Binder design against a histidine triad domain protein

The target is a histidine triad domain protein from Lachnospiraceae.

Target sequence: MRCMYCEEGGPDLIRIRKVKRHTLYLHRDQTYPGRCILAAEQHIKKLTDLTAEEYTQLCREMYTAAVILNRLFSPDKINYAILGDCSEHLHIHIVPKYKEKKNWGYLFEMNEEHPVLLENEAYEAVRQRIIKELEREEAAL

Starting binder sequence: GERQEELIEELKQAVEYLKNQFKRLKENGEINSEDEEIFKDIIEIFERILEEEERELRAEERR

The predicted pose of the binder on its target:
Amino acid sequence: MRCMYCEEGGPDLIRIRKVKRHTLYLHRDQTYPGRCILAAEQHIKKLTDLTAEEYTQLCREMYTAAVILNRLFSPDKINYAILGDCSEHLHIHIVPKYKEKKNWGYLFEMNEEHPVLLENEAYEAVRQRIIKELEREEAAL
Amino acid sequence: GERQEELIEELKQAVEYLKNQFKRLKENGEINSEDEEIFKDIIEIFERILEEEERELRAEERR
């Protein structure tokens, strides 16, 4: 099976852009508004295949994504998960959570039976807004 | 700027589409009460983002 992260991110994801080296995707399932995935630039299967410096860079980019999501979505918390049982390409789930809303206090549901899906125009507008925030972060460096 | 004005128009359109989508889902009985609240929150988030962009544009025009 071909790796979805090496190509276009698969049918459940909308590619935003690289943060610096790693690619940020908007998840089509917006049951947790702002749900994203940060995928490693290279097809790396294990976190420990990264050098410490490479892992540090991945963490910096996760942090950049988190800052933007906090600003745009005002979540009460963001959950971060590195799994990979099914898609081995190293990626981080970045899942904003809201008090007294879906699964507060519990693990997010990765595969919602009835996901909250948006119109394409809404995905594109928020995608562009995130791109604008990423450009602001680049200019500040 | 021109890009900011384009983003504002995209956000306005997105809010309109979300509201119409929400109305259709409710009319068709295709949304439960929990997901209804999530959808309302999404619309409010887009509205806030739009308001912030509009506020930034006005501030830039005064400078």

All structures and binding effects here are computed, not measured.

In which direction does Ile42Phe, in the starting binder's second helix, push predicted binding?

Result: Sharply downward. Ile42 rests against the target's Pro33 and Leu118, whereas the Phe design cannot be placed reliably on the target. The ring is probably too bulky for this spot. The starting design remains the parent, the best design so far, on which each new one is built and judged.

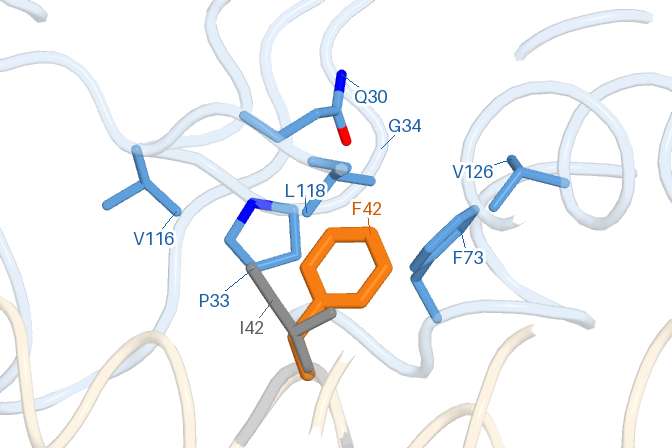
Ile42Phe near the target's Pro33 and Leu118, with the old side chain gray, the new one orange and target residues blue. These views use one predicted model apiece and draw its polar contacts as dashes; only those that persist from model to model count as bonds in the text.

If Ala14Leu were made in the first helix, would you expect a stronger or weaker binder?

Result: Much weaker, as modelled. Ala14 lies against the target's Ala122, and with Leu no dependable binding arrangement emerges. Two facing alanines suggest a close approach with little room for more. The parent stays.

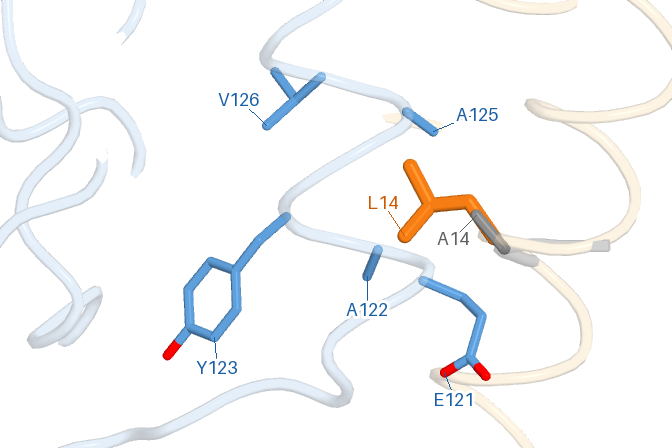
Ala14Leu laid onto the parent's pose, near the target's Glu121, Ala122 and Ala125.

How does predicted affinity change with Glu10Leu, in the first helix?

Result: It rises. Glu10 only grazes the target's Ala125 and Gln128, while Leu settles against both and against Glu124. A nonpolar side chain likely covers this helix face better and removes a negative charge from beside an acidic residue. The binder's Glu56 also gains a salt bridge to the target's Arg71. This design becomes the parent.

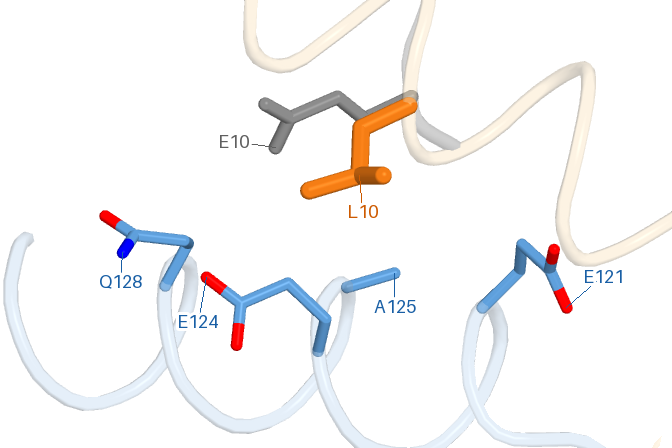
Glu10Leu beside the target's Glu121, Glu124, Ala125 and Gln128.

Glu2Leu, in the binder's N-terminal loop: keep or toss?

Result: Keep; predicted binding improves. Glu2 has no lasting contact, but Leu lies against the target's Gln128, plausibly anchoring the loose end. At the target's Glu135, a hydrogen bond from the binder's Gly1 backbone replaces the salt bridge from its Arg3. This is the new parent.

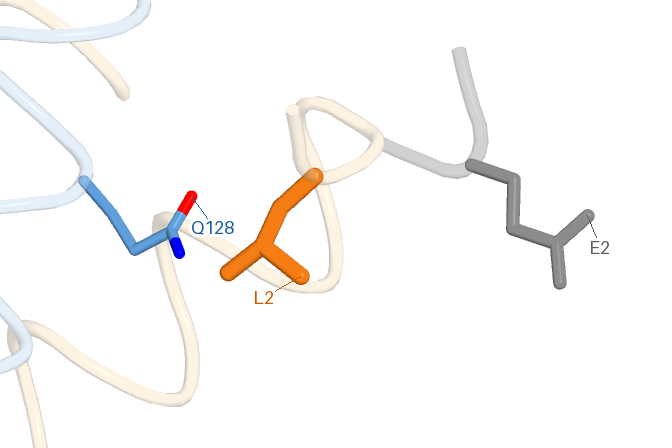
Glu2Leu by the target's Gln128, with the old binder laid onto the new pose.

I only have budget for variants that improve binding. Does Ile38Thr, in the second helix, qualify?

Result: It doesn't; predicted binding is about flat. Ile38 touches the target's Thr31 and Val116, and Thr touches Thr31 and Pro33. The smaller, more polar side chain seems to trade one contact for another. The parent stays.

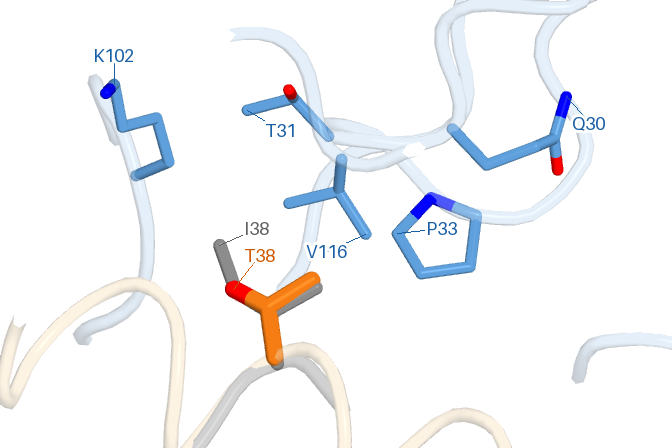
Ile38Thr among the target's Thr31, Pro33 and Val116.

With Phe39Leu/Glu53Met/Glu56Phe, all in the second helix, is binding tightened or loosened?

Result: Greatly loosened, by the prediction, and the binder's placement becomes uncertain. In the parent, Phe39 covers the target's Val116 and Leu118, Glu53 pairs with its Arg129 and Lys132, and Glu56 with its Lys132 and Arg136. Nonpolar replacements cannot form those salt bridges, a likely cost, though no single swap can be blamed. The design is dropped.

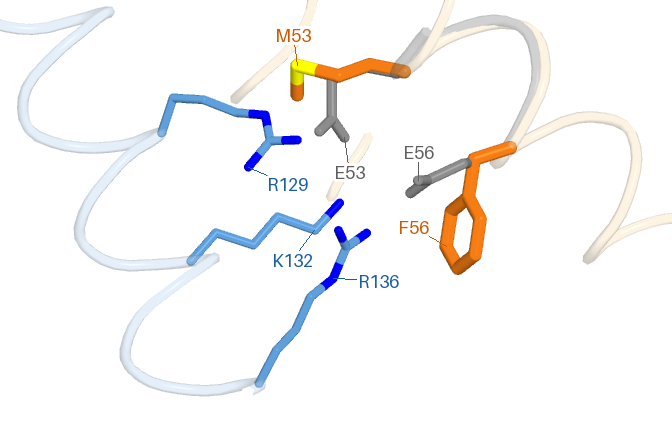
Glu53Met and Glu56Phe laid onto the parent's pose, near the target's Arg129, Lys132 and Arg136.

Which way does Phe39Lys/Arg48Lys/Ile49Phe, in the second helix, push predicted binding?

Result: Far downward. Lys39 only brushes the target's Val116 and Leu117, and Lys48 loses the hydrogen bond from Arg to the target's Leu72 backbone. The binder's Gln21 also loses its bonds to the backbone of the target's Leu117 and Glu119. Phe49 adds the target's Leu72 and Phe73 to Ile's contact with Arg129, but the losses apparently dominate. The parent stays.

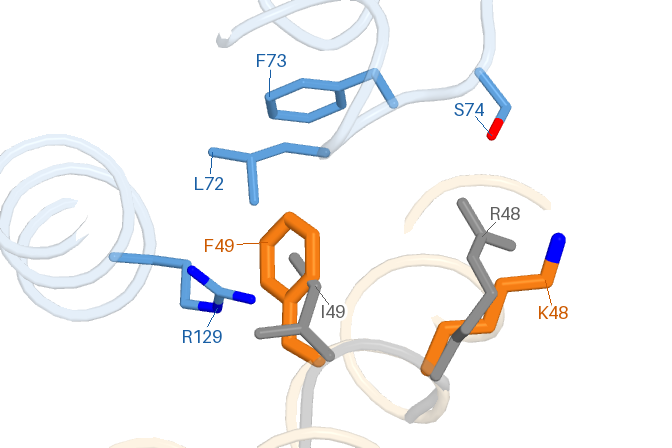
Ile49Phe and Arg48Lys near the target's Leu72, Phe73 and Arg129.

Would Ile31Val/Phe39Lys, in the connecting loop and second helix, make a stronger or weaker binder?

Result: Weaker, in the prediction. Neither Ile31 nor Val holds the target. Lys39 again skims the target's Val116 and Leu117, giving up Phe's contact with Leu118, and the binder's Gln21 loses its bond to the target's Glu119 backbone. A poorly seated Lys may be responsible, though the loop swap could matter too. Neither is carried forward.

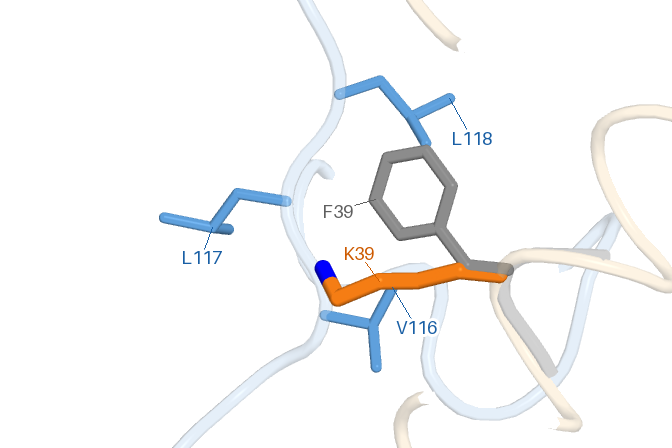
Phe39Lys beside the target's Val116, Leu117 and Leu118.

What happens to predicted affinity with Tyr17Ala/Ile38Thr, one swap in each helix?

Result: It rises. Ala17 meets the target's Glu119 and Glu121 as Tyr did, and Thr38 adds the target's Pro33 to Thr31 and Val116. Ile38Thr alone was neutral on this same parent, which points to Tyr17Ala or the pairing. The contacts do not show why Ala would help. Both swaps enter the parent.

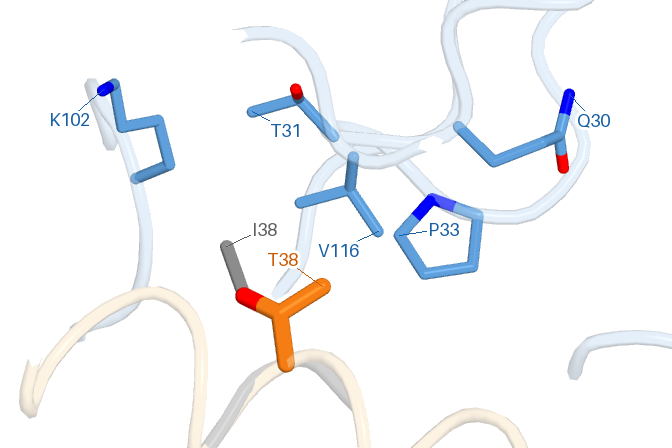
Ile38Thr with the target's Thr31, Pro33 and Val116.

Gln13Lys, in the first helix: keep or toss?

Result: Either; predicted binding is essentially unaffected. Gln and Lys both make only glancing contact with the target's Glu121, so the added positive charge yields no salt bridge. The parent keeps Gln13.

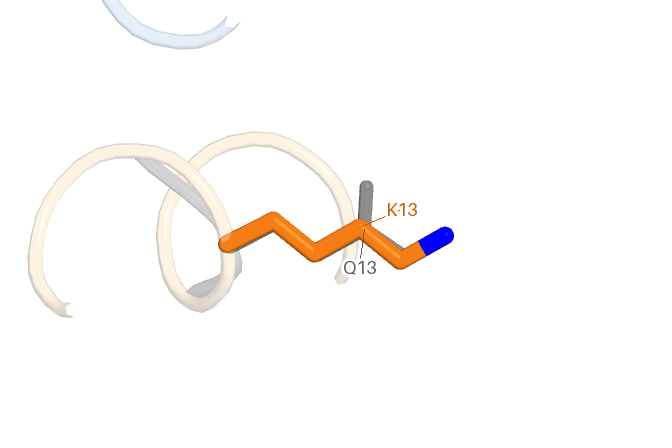
Gln13Lys, with no target residue close enough to be drawn.

If only improvements are worth paying for, does Asp35Gln/Phe39Lys/Ile49Phe, in the second helix, qualify?

Result: It qualifies; predicted binding goes up. Asp35 only leaned on the target's Val116, whereas Gln also touches His114 and hydrogen-bonds to the backbone of His114 and Pro115. Lys39 gives up the target's Leu118 but keeps Val116 and now bonds to the Leu117 backbone. Phe49 spreads from the target's Arg129 onto Leu72 and Phe73.

Lys39 and Phe49 both appeared in poorer designs, so their value may depend on their company. Exposed loop backbone plausibly suits the hydrogen-bond donors of Gln and Lys, but no swap is isolated here. All three join the parent.

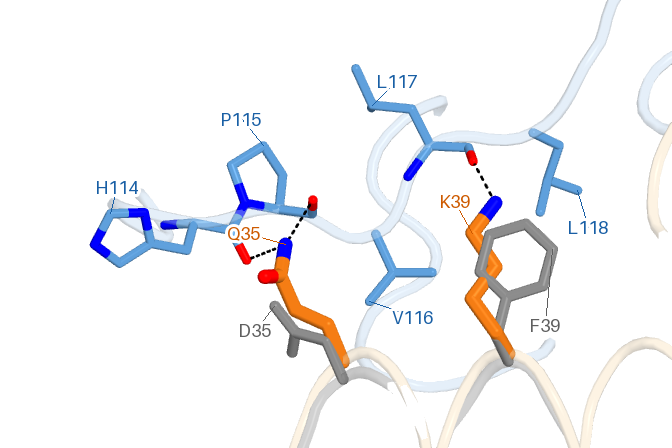
Asp35Gln and Phe39Lys along the target's His114, Pro115, Val116, Leu117 and Leu118.

Does Phe46Leu, in the second helix, tighten or loosen binding?

Result: Neither, going by the prediction. Phe46 spans the target's Ala122, Ala125 and Val126, while Leu reaches only Ala122. A smaller nonpolar side chain appears sufficient despite the lost contact. The parent keeps Phe46.

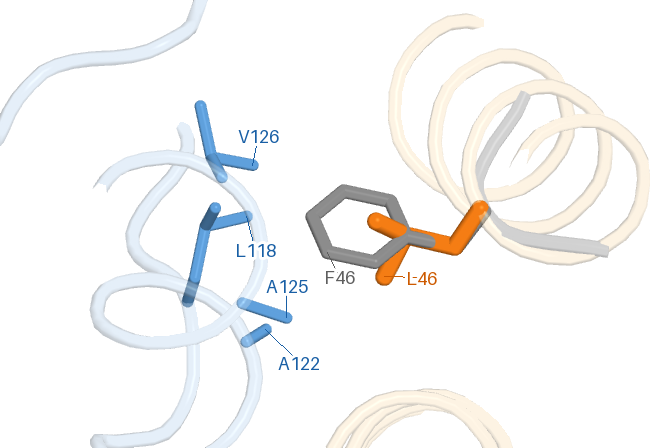
Phe46Leu facing the target's Leu118, Ala122, Ala125 and Val126.

In which direction does Gln21Glu, in the first helix, move predicted binding?

Result: Nowhere much; it stays put. Gln21 hydrogen-bonds to the target's Glu119 and Leu117 backbone. Glu loses those bonds and sets a like charge beside Glu119, which also loses its salt bridge with the binder's Arg24. These changes look unfavorable and leave the level outcome unexplained. The parent stays.

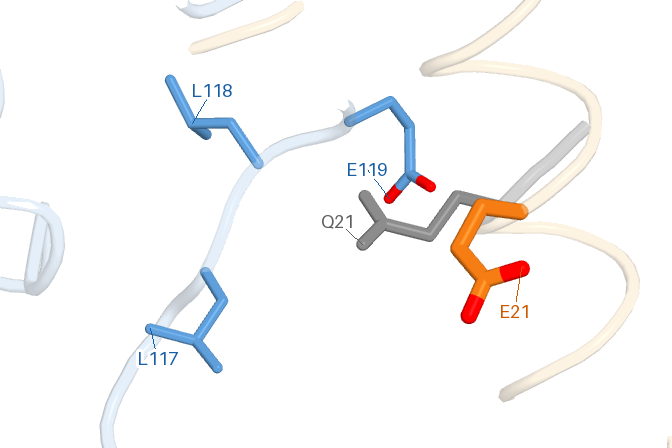
Gln21Glu next to the target's Leu117, Leu118 and Glu119.

Would you expect Ala14Asp/Arg48Lys, one swap in each helix, to give a stronger or weaker binder?

Result: Weaker, as computed. Asp14 keeps the target's Ala122 but loses Ala's contact with Glu121, and it brings negative charge to a tight spot near that acid. Lys48 again fails to replace Arg's bond to the target's Leu72 backbone. Either could account for the drop, and the parent stays.

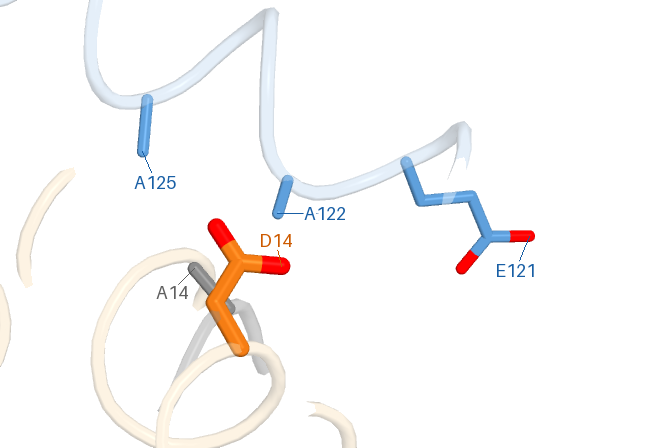
Ala14Asp near the target's Glu121, Ala122 and Ala125.

Describe the change in predicted affinity from Asn32Ser/Glu56Arg, in the connecting loop and second helix.

Result: It falls steeply. Asn32 scarcely reaches the target's His114, and Ser has no steady contact. Glu56's salt bridges to the target's Lys132 and Arg136 give way to an Arg close to the target's Arg129, and the binder shifts. Charge reversal in this basic patch is the likelier cause, though it is not tested alone. The parent stays.

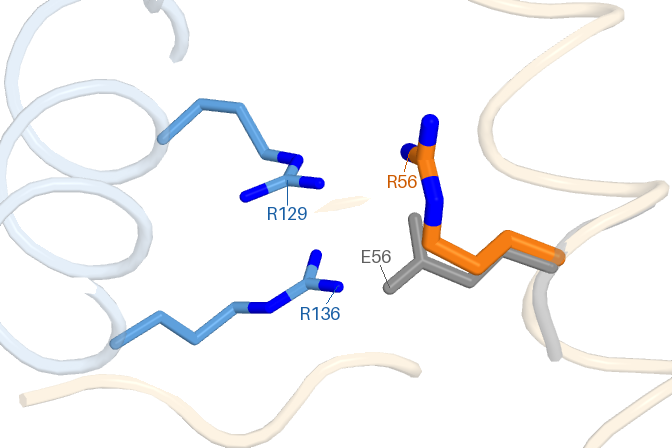
Glu56Arg near the target's Arg129 and Arg136, with the old binder laid onto the new pose.

Asp41Glu/Phe46Asp, in the second helix: keep or toss?

Result: Toss; predicted binding is far worse. Glu41 touches the target's Tyr98 in place of Asp's salt bridge to Lys101. Asp46 hardly meets the target's Ala122 and Val126, which Phe covered along with Ala125. Since Leu was tolerated at 46, a charge on this nonpolar patch probably matters more than lost size, and the broken salt bridge may add to the cost.

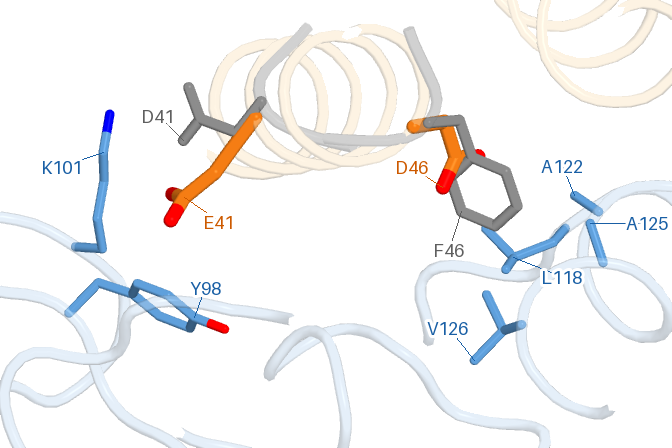
Phe46Asp and Asp41Glu with the target's Tyr98, Lys101, Ala122, Ala125 and Val126.

On a budget reserved for improvements, does Gly1Glu/Ala17Met/Thr38Glu, spanning the N-terminus and both helices, qualify?

Result: It doesn't; predicted binding goes down sharply. Glu1 loses Gly's backbone bond to the target's Glu135, and Met17 keeps the target's Glu119 but not Glu121. Glu38 trades the target's Thr31, Pro33 and Val116 for a salt bridge to Lys102. The binder shifts, and its Leu10 leaves the target's Glu124 and Ala125. The new ion pair apparently cannot repay these losses, which cannot be assigned to one swap. The parent stays.

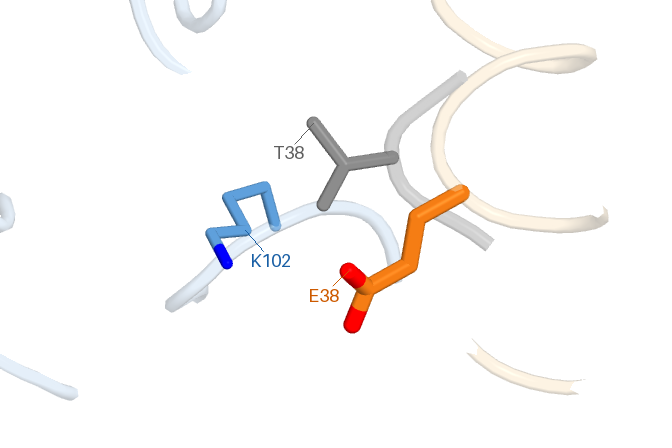
Thr38Glu by the target's Lys102, with the old binder laid onto the new pose.

The best design overall carries Glu2Leu/Glu10Leu/Tyr17Ala/Asp35Gln/Ile38Thr/Phe39Lys/Ile49Phe. Its interface is modelled with confidence, and its predicted binding is far better than the starting design's.

Final binder sequence: GLRQEELIELLKQAVEALKNQFKRLKENGEINSEQEETKKDIIEIFERFLEEEERELRAEERR

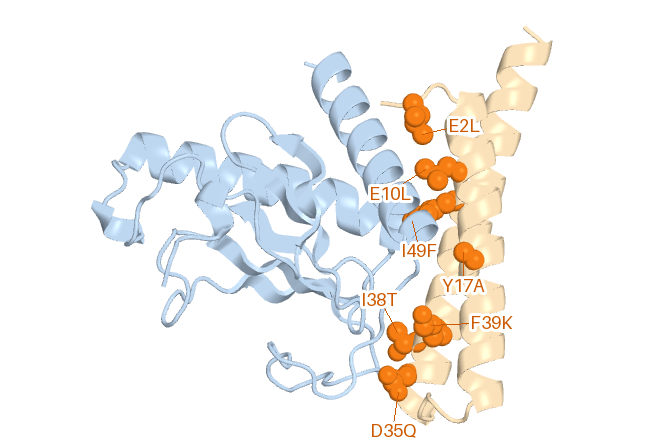
The whole final complex, with the target pale blue, the binder pale orange and side chains that differ from the start as orange spheres.

Against this target, the predictions favor a closely fitted nonpolar center: binder Ala14 against the target's Ala122, Ile42 against its Pro33 and Leu118, and Phe or Leu at 46 over its Ala122. Leu at binder positions 2 and 10 extends the contact around the target's Gln128. Ala17 is favored alongside Thr38, and Phe49, on the target's Leu72 and Phe73, in combination with Gln35 and Lys39, which bond to the target's backbone between His114 and Leu117.

Around that center, the predictions favor keeping binder Glu53 and Glu56 opposite the target's Arg129, Lys132 and Arg136, Asp41 opposite its Lys101, and Arg48 at its Leu72 backbone, although this evidence comes from combined swaps. They most clearly disfavor extra bulk at binder positions 14 and 42. Less directly, they warn against acids at 14, 38 and 46, and against nonpolar or positive replacements for the glutamates facing the target's basic patch.